# Fitting a nanobody to a helical site of mixed chemistry

How does a binder cover greasy side chains without stranding the charges beside them? That problem is posed by a DUF4032 domain-containing protein from unclassified Verrucomicrobiota, whose helices mix hydrophobic residues with acids and arginines. Every structure here is computed, and every gain or loss is an estimate rather than a measurement.

Target sequence: MKRAKTAADTLSDIALRRSAVYKEFLAEREEILKHKWLESEKAGHDIGYDKALLDWIMNHRDKWRNSYRRGAPPAGR

Starting nanobody: QVQLVESGGGLVQAGGSLRLSCAASGSISGFSYMGWYRQAPGKQRELVAAITSYGTVSYADSVKGRFTLSRDNAKNTVYLQMNSLKPEDTAVYYCNVYRSSDYWGQGTQVTVSS

Numbering runs sequentially along each chain, without an antibody scheme. Each variant edits the reference, the best nanobody so far. Its framework Leu47 begins against the target's Ile57 and Met58, with the CDR loops making most other contacts.

## The CDR2 and CDR3 loops

What does Tyr54Ala + Ser58Tyr + Tyr98Ala do to the starting design?

Result: computed binding goes down. Tyr54 in CDR2 rests on the target's Asp50, and Tyr98 in CDR3 on its Phe25; alanine removes both rings. Meanwhile, a ring replaces the small Ser58 beside the target's Leu54 and Met58. The variant has no reliable pose, so its own contacts are unknown.

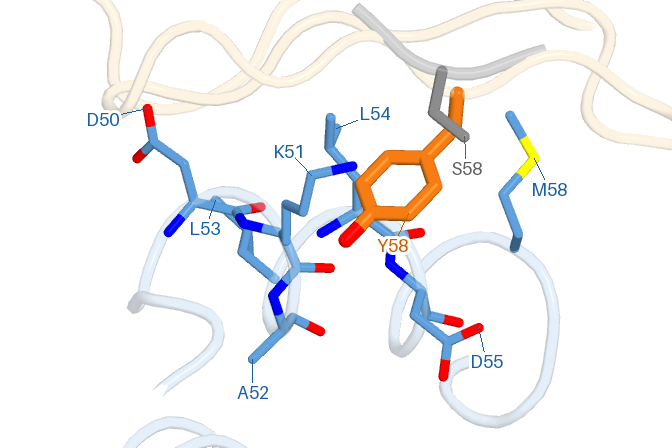
Ser58Tyr overlaid on the reference pose near target Leu54 and Met58, with the old side chain gray, the new one orange and target residues blue. Each close-up shows one of several predicted models, with close polar atoms joined by dashes; a bond that most other predictions lack is treated as absent in the text.

How about Ser58Phe + Asp102Trp?

Result: predicted affinity falls. Asp102 in CDR3 forms salt bridges with the target's Arg61 and Arg65, which neutral tryptophan cannot replace. Phenylalanine may also crowd position 58, but with the pose uncertain, neither explanation is established.

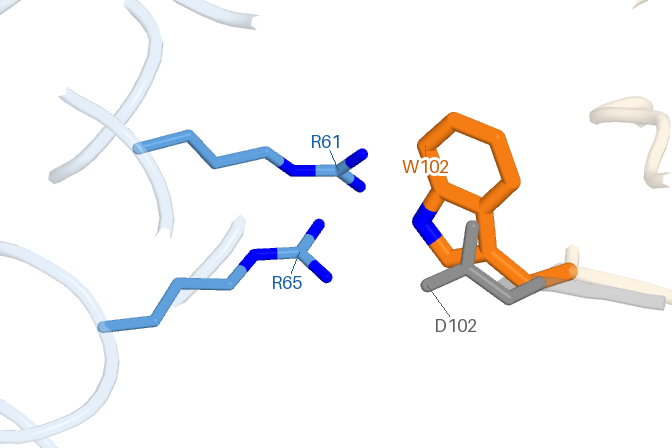
Asp102Trp overlaid on the reference pose, with target Arg61 and Arg65.

And Ser100Thr + Asp102Asn?

Result: the pair is predicted to impair binding. Ser100 only grazes the target's Val21. Asparagine keeps aspartate's shape without its charge, so lost attraction to the target's arginines is a plausible cause, though no dependable pose emerges.

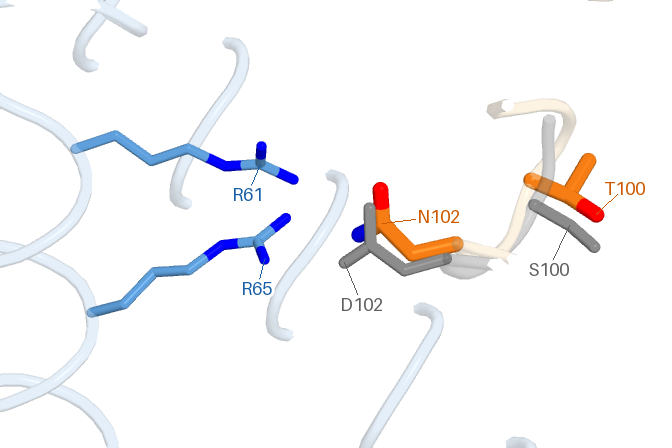
Asp102Asn and Ser100Thr overlaid on the reference pose, with target Arg61 and Arg65.

What follows from Thr56Ile + Ser101Arg?

Result: computed binding goes up, and this variant becomes the reference. In CDR2, Ile56 gives up threonine's hydrogen bond to the target's Asp50 but still packs against that residue and Leu54, a natural partner for a hydrocarbon side chain. Arg101 brushes the target's Val21, where serine had no steady contact. Either edit could supply the gain.

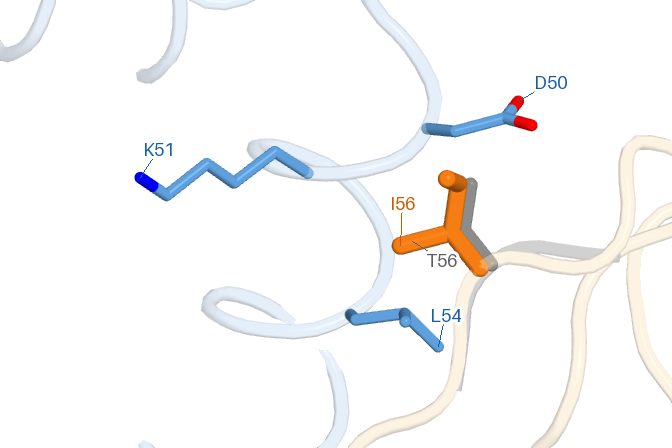
Thr56Ile beside target Asp50, Lys51 and Leu54.

## Around the target's Asp50

How does Ala50Glu + Thr52Asn + Tyr54Ile fare?

Result: predicted affinity falls sharply, and the model cannot place the binder confidently. Thr52 both hydrogen-bonds to the target's Asp50 and packs against its Leu54, a double role that asparagine may fill poorly. Glutamate puts a charge where Ala50 grazes the target's Leu54 and Ile57. Tyr54 touches Asp50 only lightly in this reference.

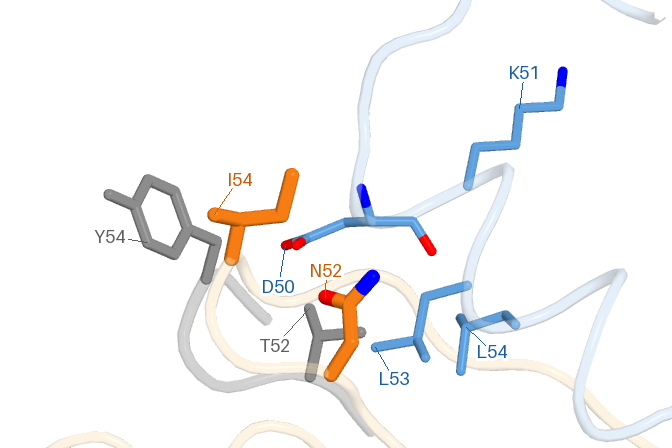
Thr52Asn and Tyr54Ile overlaid on the reference pose, near target Asp50, Leu53 and Leu54.

What about Thr52Ile + Ser100Asn?

Result: the variant is far inferior by the score, with no settled pose. Isoleucine is branched like threonine but lacks the hydroxyl that bonds to the target's Asp50. That bond may matter more here than at position 56, although Ser100, now lying against the target's Phe25, changes too.

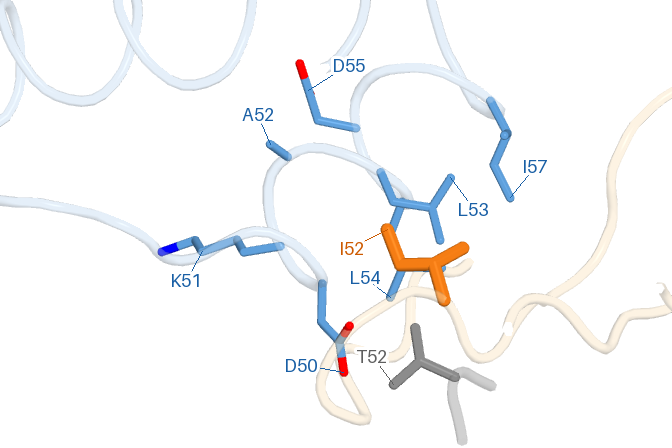
Thr52Ile overlaid on the reference pose, near target Asp50, Leu54 and Ile57.

## Around the target's Phe25

What does Ser32Lys do alone?

Result: computed binding goes down. Ser32 in CDR1 lightly touches the target's Leu53. A long, charged side chain probably suits that hydrophobic neighbor poorly, though the lysine variant yields no trustworthy pose to confirm it.

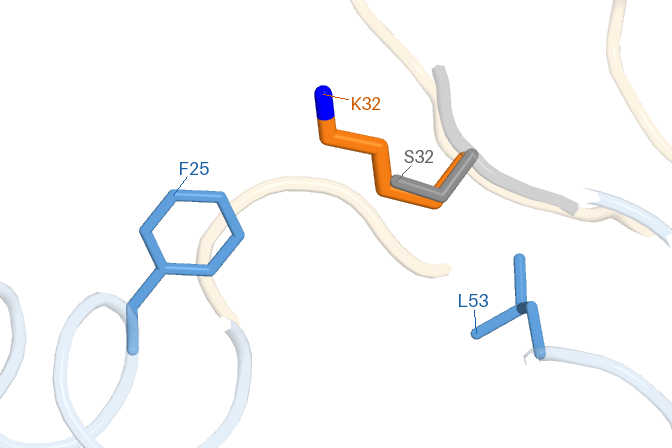
Ser32Lys with target Phe25 and Leu53.

And Ser100Tyr alone?

Result: predicted affinity rises, and Tyr100 joins the reference. Both serine and tyrosine pack against the target's Phe25. The partner is unchanged, so the gain plausibly comes from the broader surface that one aromatic ring offers another.

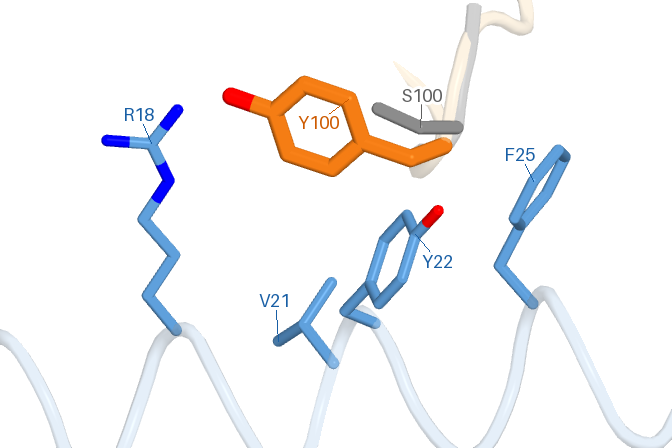
Ser100Tyr among target Arg18, Val21, Tyr22 and Phe25.

Where does Ser58Leu + Tyr59Glu + Tyr98Arg lead?

Result: it is predicted to impair binding greatly, leaving the pose unresolved. Tyr98 packs on the target's Phe25 and hydrogen-bonds to its Glu28. Arginine might pair with that acid, but it sacrifices the ring and brings positive charge toward the target's arginines. In CDR2, leucine adds bulk beside the target's Leu54, and glutamate replaces a tyrosine that skims its Met58.

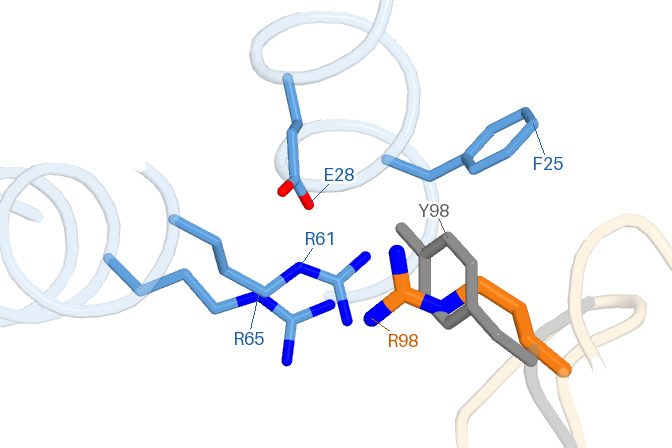
Tyr98Arg overlaid on the reference pose, with target Phe25, Glu28, Arg61 and Arg65.

What happens with Thr52Ile + Tyr54Gln + Tyr100Asn?

Result: computed binding goes down steeply. The edits remove Thr52's hydroxyl and Tyr54's ring, both at the target's Asp50, along with Tyr100's ring at its Phe25. Weakening both ends of the site could explain why no convincing pose remains.

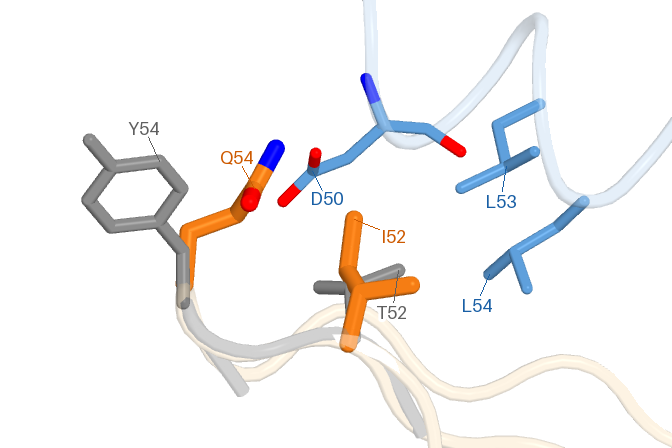
Thr52Ile and Tyr54Gln overlaid on the reference pose, with target Asp50, Leu53 and Leu54.

How does Ala50Leu + Tyr98Met + Arg99Ser compare?

Result: predicted affinity falls a long way, and the placement is uncertain. Methionine is hydrophobic but lacks the ring and hydroxyl that Tyr98 offers the target's Phe25 and Glu28. Leucine may not fit Ala50's place by the target's Leu54 and Ile57, while Arg99 has only a glancing contact with Phe25 to lose.

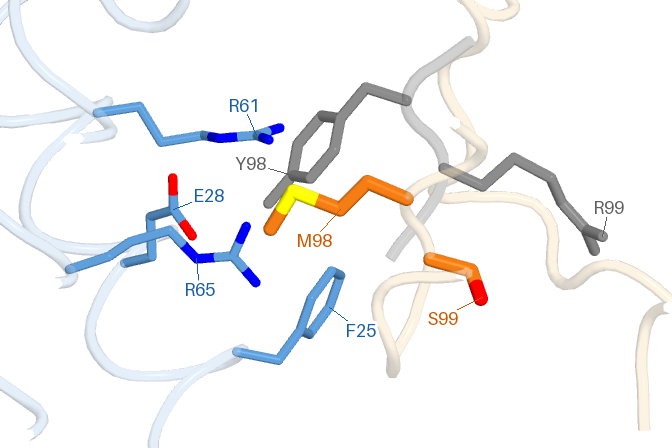
Tyr98Met and Arg99Ser with target Phe25, Glu28, Arg61 and Arg65.

## CDR1 and the neighboring loops

What is the effect of Tyr33Asn + Tyr54Val?

Result: this variant is much inferior by the score. Tyr33 in CDR1 lies against the target's Ile57 and Arg61 and hydrogen-bonds to the latter. Asparagine may be too short to do both, and valine removes the ring at the target's Asp50. No reliable pose separates these effects.

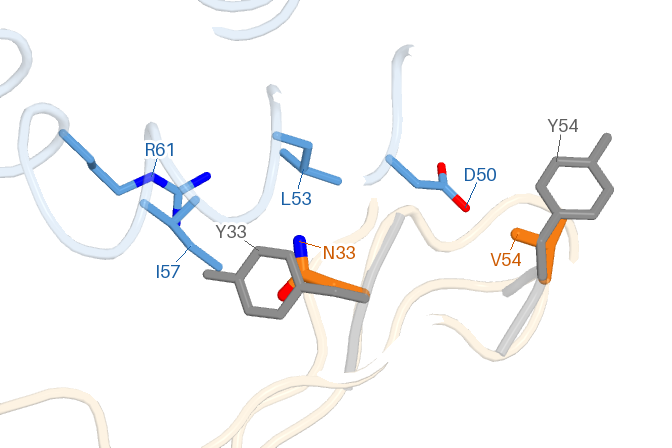
Tyr33Asn and Tyr54Val overlaid on the reference pose, near target Asp50, Ile57 and Arg61.

And Tyr33Glu + Asp102Leu?

Result: computed binding goes down heavily, with no firm pose. Glutamate could in principle attract the target's Arg61, but it is a poor substitute for a ring against its Ile57. Leucine, meanwhile, cannot make Asp102's salt bridges to the target's Arg61 and Arg65.

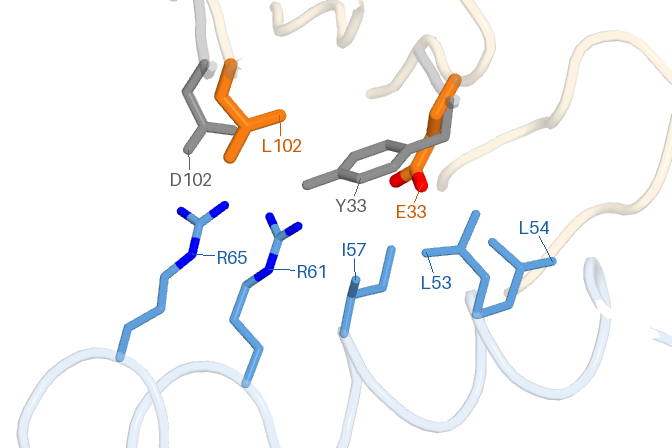
Tyr33Glu and Asp102Leu overlaid on the reference pose, near target Ile57, Arg61 and Arg65.

What comes of Ser32Pro + Tyr100Ser?

Result: predicted affinity falls markedly. Serine undoes the aromatic packing on the target's Phe25. Yet earlier references held a pose with Ser100 and this variant does not, suggesting that proline also hurts, perhaps by constraining CDR1 near the target's Leu53.

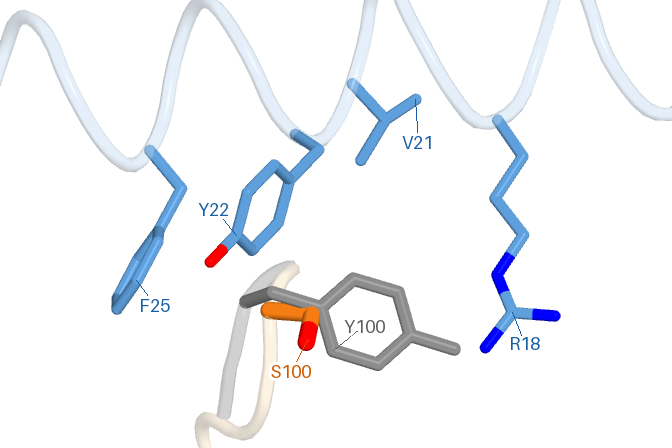
Tyr100Ser overlaid on the reference pose, near target Val21, Tyr22 and Phe25.

How does Tyr33Trp + Ser58Phe + Arg99Phe turn out?

Result: the combination is predicted to impair binding severely. Tryptophan lacks the hydroxyl of Tyr33, which bonds to the target's Arg61, and needs more room. Phenylalanines replace Ser58 at the target's Leu54 and Arg99 at the edge of its Phe25. Crowding is plausible, but the pose is too doubtful to locate it.

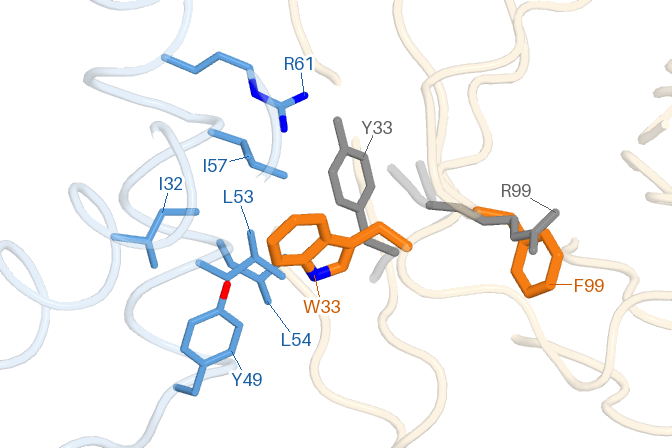
Tyr33Trp and Arg99Phe overlaid on the reference pose, near target Leu53, Ile57 and Arg61.

What about Tyr98Ala + Arg101Gly?

Result: computed binding goes down substantially, and no clear pose is found. Alanine strips away the groups that meet the target's Phe25 and Glu28. Glycine removes a side chain that now packs on its Val21, and may loosen CDR3 as well.

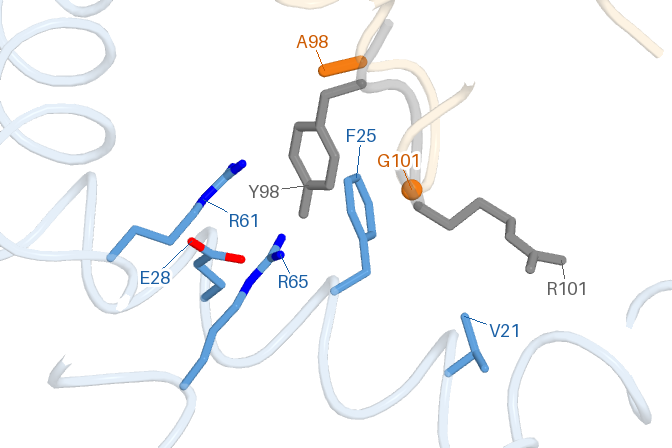
Tyr98Ala and Arg101Gly overlaid on the reference pose, near target Val21, Phe25 and Glu28.

What does Ser32Ile + Tyr33His + Ile56Ala do?

Result: predicted affinity rises greatly, and all three edits are kept. Where serine merely grazed the target's Leu53, Ile32 packs against both Leu53 and Phe25. His33 no longer packs on the target's Arg61 but keeps the hydrogen bond to it and the contact with Ile57. Ala56 still meets the target's Asp50 but leaves Leu54, and the binder's Asp102 loses its salt bridge to Arg61. The new hydrophobic packing is a plausible source of the gain, though no variant isolates it.

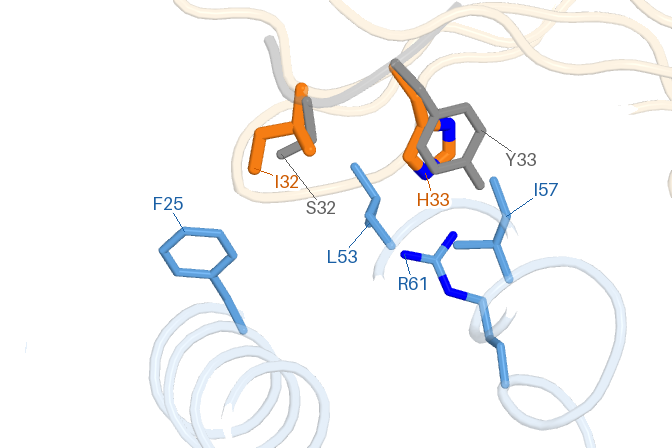
Tyr33His and Ser32Ile with target Phe25, Leu53, Ile57 and Arg61.

## What the target wants

That last variant is the best overall, far superior to the start by the score and with a confidently modelled interface. It carries Ser32Ile + Tyr33His + Thr56Ala + Ser100Tyr + Ser101Arg.

Final nanobody: QVQLVESGGGLVQAGGSLRLSCAASGSISGFIHMGWYRQAPGKQRELVAAITSYGAVSYADSVKGRFTLSRDNAKNTVYLQMNSLKPEDTAVYYCNVYRYRDYWGQGTQVTVSS

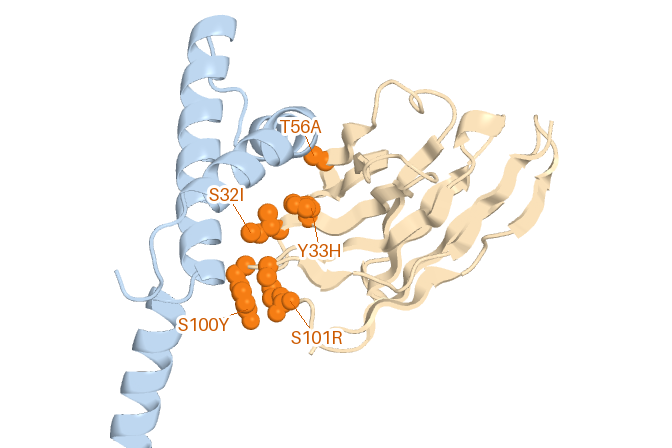
The final complex, with the target pale blue, the binder pale orange and side chains that differ from the start as orange spheres.

The predictions favor surrounding the target's Phe25 with tyrosines at binder positions 98 and 100 and a branched hydrophobic residue at 32 that also reaches the target's Leu53. Of these, only Tyr100 has its benefit shown by a single edit. Position 33 appears to need a modest ring that can cover the target's Ile57 and hydrogen-bond to its Arg61, while framework Leu47 covers Ile57 and Met58.

At the target's Asp50 and Leu54, the predictions favor keeping the binder's Thr52 hydroxyl, Tyr54 ring and small Ser58; position 56 can do without a hydrogen bond. An acid at 102 pairs with the target's Arg65.

They disfavor lysine at 32 and, less certainly because the edits come in groups, proline at 32, bulk at 50 or 58, replacing Thr52, losing the rings at 33, 54, 98 or 100, and neutralizing 102.